# Sheet pairing and side-chain packing against an HK97 gp10 family phage protein

Target, an HK97 gp10 family phage protein from Pseudomonadota (possibly a single domain): MAGQEFSLNIAAWCEKAKDRADLVVRKVALDIGSRVVLRSPVDTGRFRANWQYGVGQPNTATLETIDKSGQSSIQRIASGAATARLGDVIYVSNSLPYALRLEAGSSKQAPAGMVGLAVADFQAAVDRSAAAARAEVP

Starting minibinder, 77 residues: DLARVRVERDGGNVNVEIEVEDDAEVAPVLVPDDDGNVLLLYLVVDRSGGTITYRLHVLFFPNPKPVEVRIRRRPRQ

The two are predicted to dock like this:
Amino acid sequence: MAGQEFSLNIAAWCEKAKDRADLVVRKVALDIGSRVVLRSPVDTGRFRANWQYGVGQPNTATLETIDKSGQSSIQRIASGAATARLGDVIYVSNSLPYALRLEAGSSKQAPAGMVGLAVADFQAAVDRSAAAARAEVP
Amino acid sequence: DLARVRVERDGGNVNVEIEVEDDAEVAPVLVPDDDGNVLLLYLVVDRSGGTITYRLHVLFFPNPKPVEVRIRRRPRQ
């Protein structure tokens, strides 16, 4: 039985490492998504409301929903990100017909876009999330 | 496909090649843990098809020797 106890202890150690990794993924997905929403220009709030979370493929649906503050849009991303795991490919997309013009800086509220800034910030977002995950699952 | 990943092990080394279309934005980050495991996260941006998309990829390497990441760009088809 010592061999089985050793094997079970190794399996438990591997699961803890994967649980921490899953937590990093979830925190990064939320950090990036919330920043993209909050950087988005606001007129009616429709653009913020149309950041769509998907796993395995982009969600290209468009909604008539309005969200000027971005809080419900962030909560939708948070709900999706809460289930993220290693091996998932996480997509966040905006398919409104003017999305690419806004990303190119057509609004003074976001002259440098939203998603390009997420790329520039990615190292910092990962560092914050890894630190938080380490504190949460030591 | 906007981005493809290939992982090869050579001895103890892990070589990751992330192949992207020429104009794609990609940012990789490696995160080691206290046990010597390494997460590789990478973000890819897609501006095609009238949609602005980013996608987040995550790879987990238990206790590897060095993980090296290489970005290779190919012409858009």
């Amino acid at each position: 039985m010592a061999g089985q106890e050793f094997s079970l202890n190794i399996a438990a150690w591997c699961e803890k490492a994967k649980d921490r990794a899953d937590l990093v993924v979830r925190k990064v997905a939320l950090d990036i998504g919330s920043r993209v929403v909050l950087r988005s220009p606001v007129d009616t709030g429709r653009f913020r409301a149309n950041w769509q979370y998907g796993v395995g493929q982009p969600n290209t649906a468009t909604l008539e929903t309005i969200d000027k503050s971005g809080q419900s849009s962030i909560q939708r991303i948070a709900s999706g990100a809460a289930t993220a795991r290693l091996g998932d490919v996480i997509y966040v997309s905006n398919s409104l017909p003017y999305a690419l013009r806004l990303e190119a800086g057509s609004s003074k509220q976001a002259p440098a876009g939203m998603v390009g800034l997420a790329v520039a910030d990615f190292q910092a977002a990962v560092d914050r999330s890894a630190a938080a995950a380490r504190a949460e699952v030591p | 496909d906007l981005a493809r990943v290939r992982v090869e092990r050579d001895g103890g080394n892990v070589n990751v090649e992330i192949e992207v279309e020429d104009d794609a934005e990609v940012a990789p980050v490696l995160v080691p843990d206290d046990d010597g495991n390494v997460l590789l996260l990478y973000l890819v941006v897609d501006r095609s098809g009238g949609t602005i998309t980013y996608r987040l990829h995550v790879l987990f390497f238990p206790n590897p020797k060095p993980v090296e990441v290489r970005i290779r760009r190919r012409p858009r088809q």

The binder's fifth strand paired with the target's strand at I90 to N94, while side chains from its sheet lay against the target helices bearing V28, I32 and F122. All structures and effects here came from prediction and may not reflect real binding.

Each variant was compared with the parent sequence, the best design at that point. Mutations and bare position numbers always refer to the binder.

## The helix-facing sheet and its edges

The first variant, E25Y with R47K, came out level in the prediction. In the third strand, Y25 packed on target V115, whereas glutamate had only grazed the surface. The shorter lysine at loop position 47 lost the salt bridge to target E103, so a gain may have offset a loss.

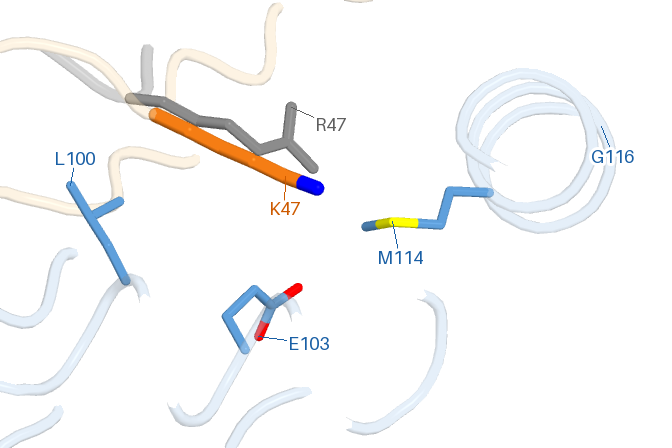
R47K near target L100 and E103, with the old side chain gray, the new one orange and target residues blue. Only one of the repeated predictions is pictured each time, with dashes for its possible hydrogen bonds; the text goes by what most predictions agree on, which may be fewer bonds.

V29S with L43I was expected to leave affinity about the same. S29 still touched target F122 and V126, and its hydroxyl allowed a hydrogen bond to Q123 in place of packing. In the fourth strand, I43 kept leucine's hydrophobic partners and added target I32.

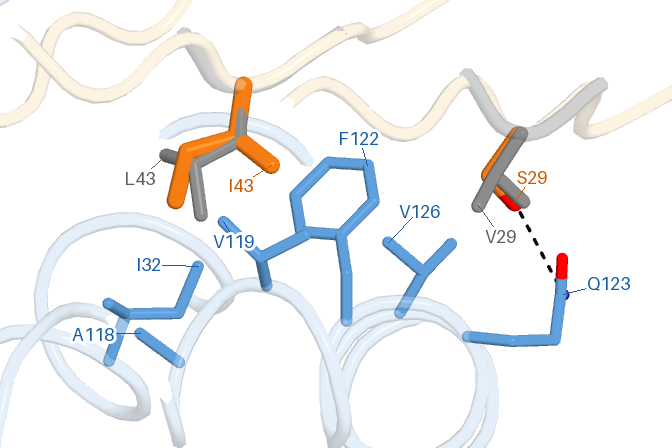
L43I and V29S with target I32, A118, V119, F122, Q123 and V126.

Pairing V29S with R55I also made little predicted difference. Serine again bonded to target Q123. In the pairing strand, I55 still packed on target Y91 but gave up arginine's hydrogen bond to it and the contact with V89.

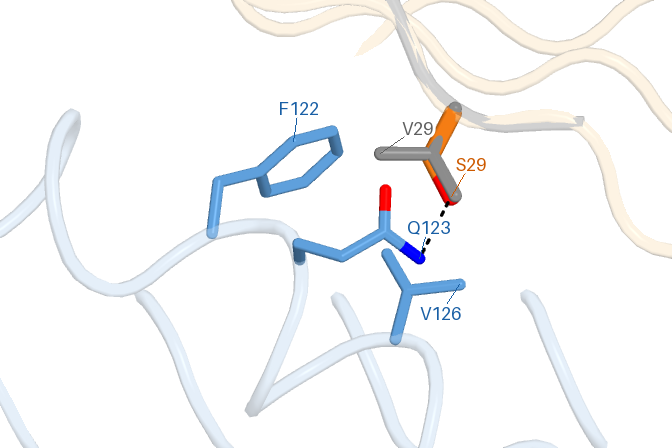
V29S beside target F122, Q123 and V126.

## The strand core and surrounding loops

Y54R with L56I came out far behind in the prediction. Both pairing-strand residues kept their backbone hydrogen bonds, but R54 no longer packed on target V92, and I56 lost target I90 and F122. Placing a charge among target I32, V36 and V115 was probably costly, although the branched isoleucine could have contributed.

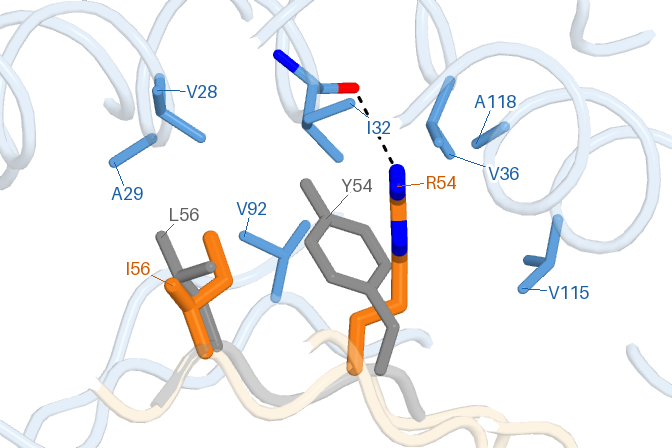
Y54R and L56I among target V28, A29, I32, V36, V92 and V115.

Predicted affinity hardly moved with E25A and D35N. Position 25 had little contact to lose. In its loop, N35 lost aspartate's hydrogen bond and packing with target W13, suggesting that this peripheral contact was dispensable.

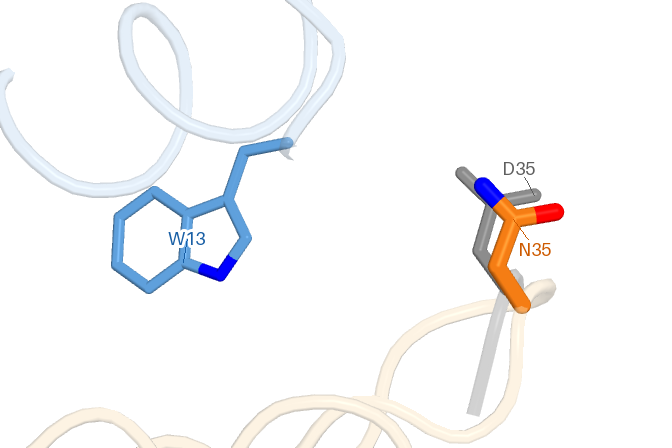
D35N and target W13.

L41N with Y54R was expected to reduce affinity sharply. The model could not place this variant reliably, so its contacts were unknown. L41 had lain against target V28, F122 and V126, a nonpolar patch poorly suited to an amide. Both large setbacks shared R54, making it a likely cause, though it was never tested alone.

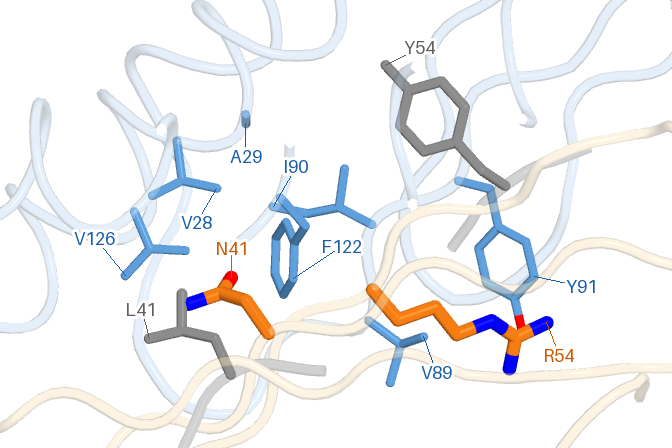
Y54R and L41N laid onto the parent's pose, with target V28, A29, I90, Y91, F122 and V126.

R47N with H57M matched the parent sequence in the prediction. N47 lost the salt bridge to target E103 and the packing on L100, while M57 rested on target V89 as histidine had. The salt bridge therefore appeared to be optional.

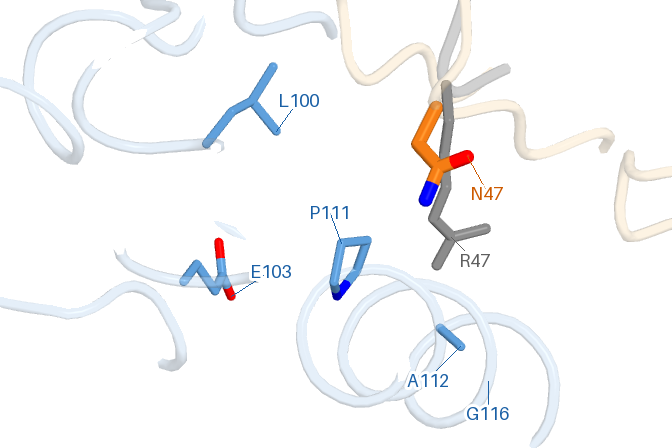
R47N near target L100, E103 and P111.

The loop mutations D34Q and G50F brought no clear change in expected affinity. Neutral Q34 gave up a salt bridge to target R134, and F50 packed on target P97 where glycine had made little contact.

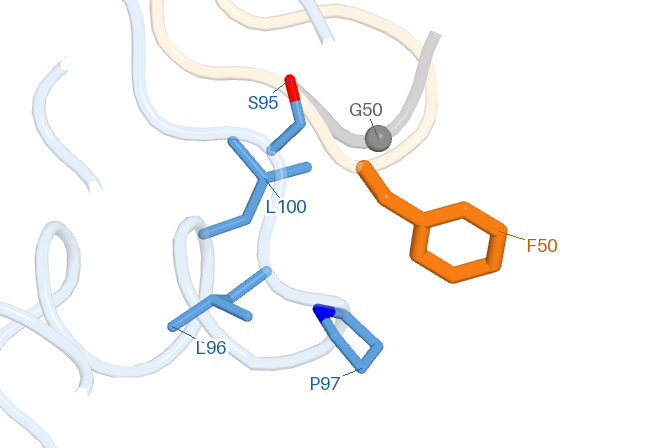
G50F beside target S95, L96, P97 and L100.

L2I with Y54M came out ahead in the prediction and became the parent sequence. Position 2 made no lasting target contact with either residue. M54 kept tyrosine's packing on target I32, V36, V92 and V115 and the backbone bond to V92, without the hydrogen bond to G33. Binder E25 and V45 also gained packing on target V119. Flexible, nonpolar methionine plausibly fitted this pocket better, but its effect was not separated from that of L2I.

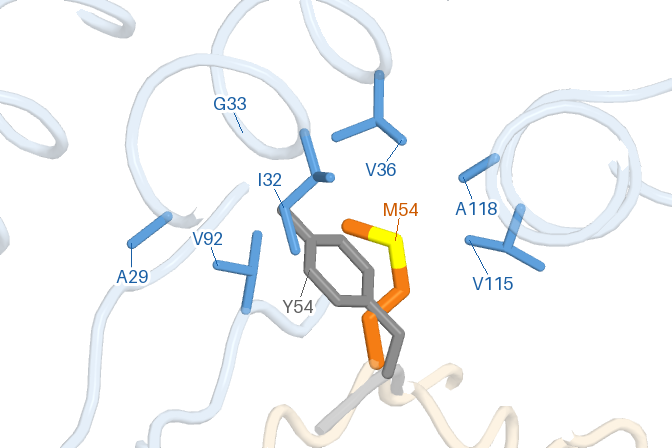
Y54M among target I32, G33, V36, V92 and V115.

## The F122 helix and the rim

Against this new parent, L43I with R47E was expected to bind about equally well. I43 held target V119 and F122 but lost A118. E47 kept target L100 and lost the salt bridge to E103; even this charge reversal carried no evident net cost.

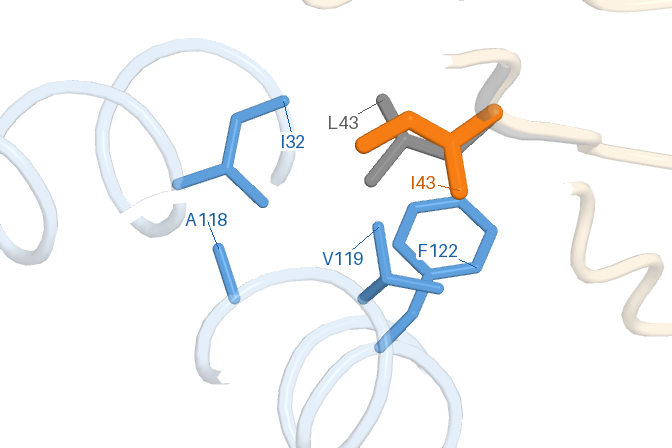
L43I with target I32, A118, V119 and F122.

V29M with D35K left the prediction essentially unchanged. The longer M29 packed on the same target residues as valine: F122, Q123 and V126. K35 still touched target W13 but lost the hydrogen bond to it, along with the salt bridge that D35 made to target R20 in this parent.

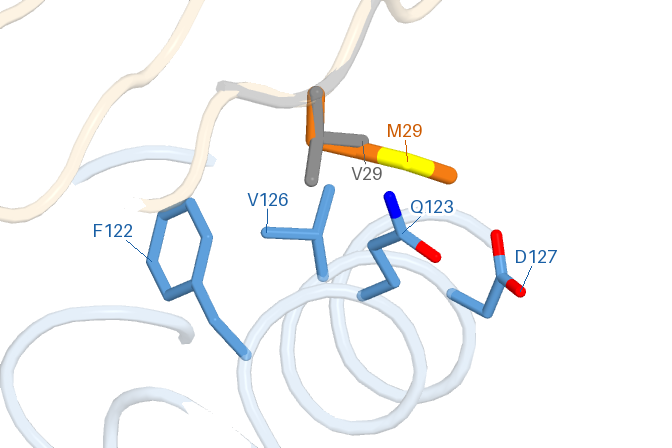
V29M beside target F122, Q123, V126 and D127.

L39V with R55K came out neither ahead nor behind in the prediction. Shortening position 39, in the fourth strand, removed most of its packing on target A21 and V24. K55 preserved both the positive charge and the contacts with target V89 and Y91.

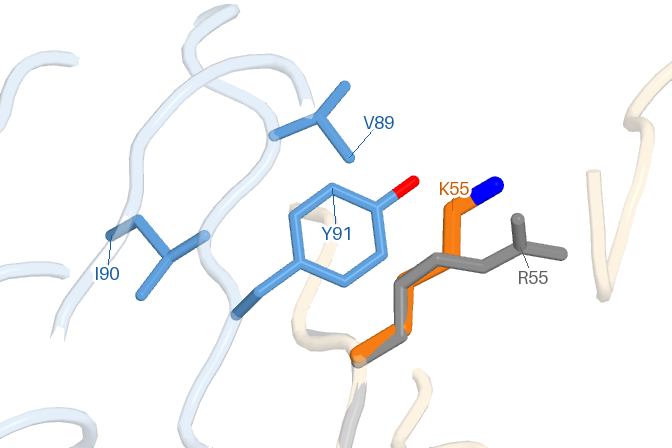
R55K over target V89, I90 and Y91.

Expected affinity held steady with V45S and L56M. Small, polar S45 largely withdrew from target V115 and V119. M56 traded target A29 for V25 while keeping V28, I90 and F122, suggesting that this pocket could accept another long nonpolar side chain.

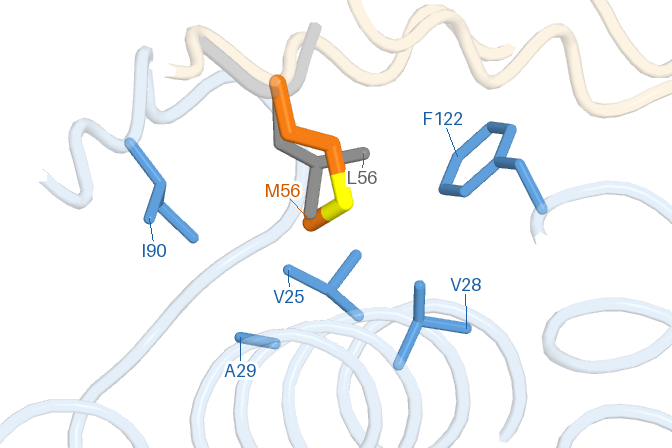
L56M among target V25, V28, A29, I90 and F122.

D35Q with L43I was likewise neutral in the prediction. Q35 retained packing on target W13 without aspartate's polar interactions, and I43 again let go of target A118 while holding V119 and F122.

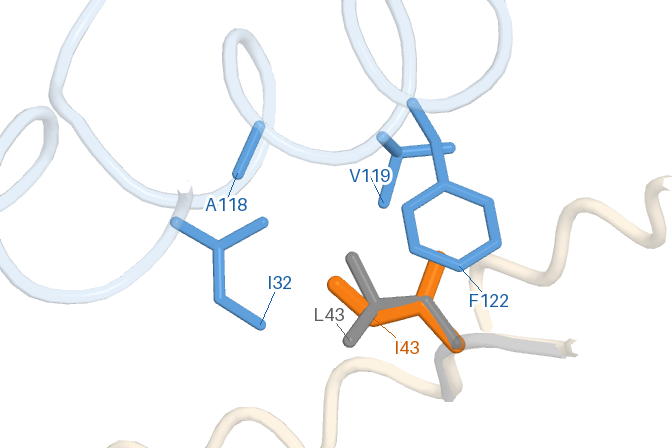
L43I facing target I32, A118, V119 and F122.

## The ends and outer face of the pairing strand

I52T with V58A came out even in the prediction. T52 lost packing on target A99, L100 and E103 but kept V115 and the backbone bond to N94. A58 only brushed target V25 and L86, on which valine had packed. The contacts did not explain why these losses cost so little.

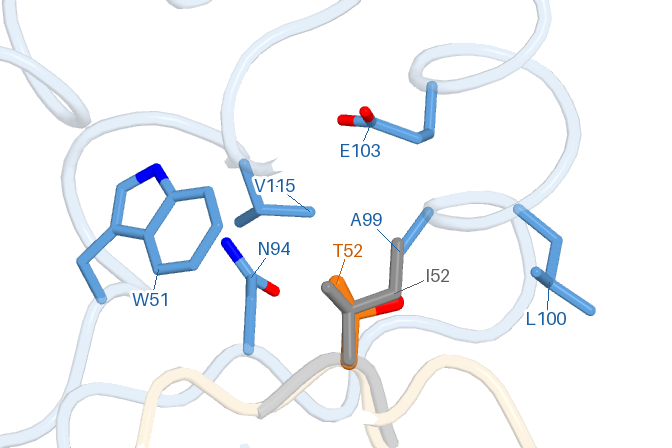
I52T near target N94, A99, L100, E103 and V115.

E21Y with R55L was expected to enhance affinity, and both mutations were carried forward. Position 21, in the second strand, stayed clear of the target. L55 packed on target V89 and Y91 as arginine had, while binder H57 gained packing and a hydrogen bond at the backbone of target G87. Leucine may have suited this nonpolar surface, but isoleucine had brought no gain in an earlier variant, so removing the charge was not a full explanation. Y21 could also have acted indirectly.

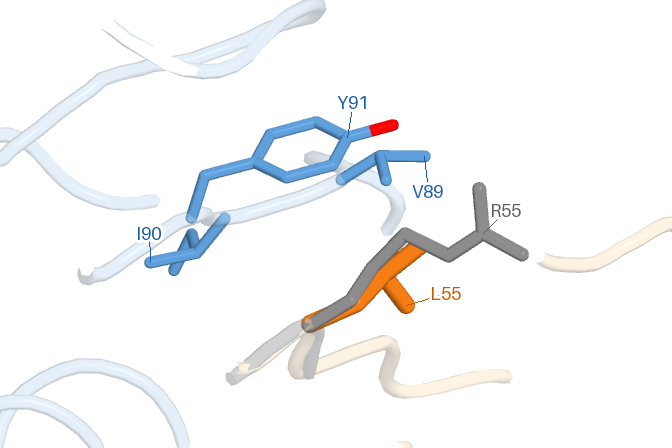
R55L over target V89, I90 and Y91.

T53V with H57R produced no clear shift in the prediction. V53 kept target Y91 and exchanged S93 for P58. R57 preserved the hydrogen bond to the backbone of target G87 and the packing on V89, so the longer side chain largely repeated histidine's role.

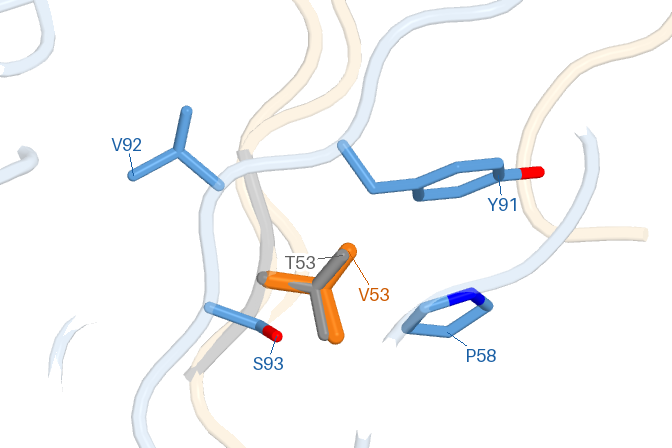
T53V beside target P58, Y91, V92 and S93.

## What the target favored

The best design carried L2I, E21Y, Y54M and R55L. It came out far ahead of the start in the prediction, with a confidently modelled interface.

Final sequence: DIARVRVERDGGNVNVEIEVYDDAEVAPVLVPDDDGNVLLLYLVVDRSGGTITMLLHVLFFPNPKPVEVRIRRRPRQ

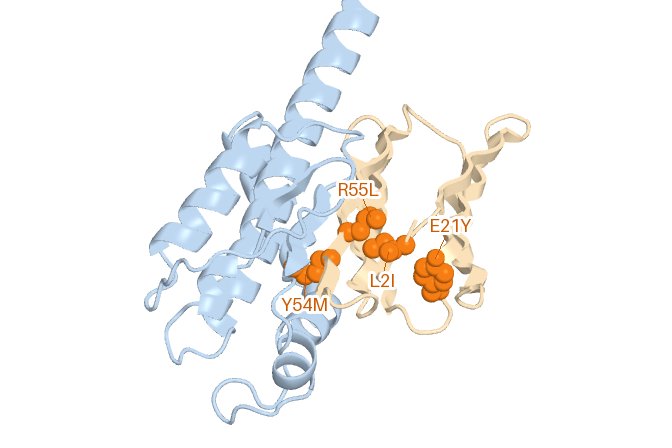
The final complex, with the target pale blue, the binder pale orange and side chains that differ from the start as orange spheres.

The predictions favored a strand whose backbone paired at positions 52, 54, 56 and 58 with target N94, V92, I90 and G87. At its center, they favored methionine at 54, facing target I32, V36, V92 and V115, and leucine or methionine at 56, reaching target V28, I90 and F122. Leucine at 41 and leucine or isoleucine at 43 covered the target's F122 helix, and leucine at 55 lay over target V89 and Y91.

Varied side chains were tolerated at 25, 29, 35, 47 and 57, and changes to the peripheral salt bridges had little predicted effect. The predictions argued chiefly against charge or polarity in the hydrophobic center, especially arginine at 54. N41 and I56 also warranted caution, although each appeared only alongside that arginine.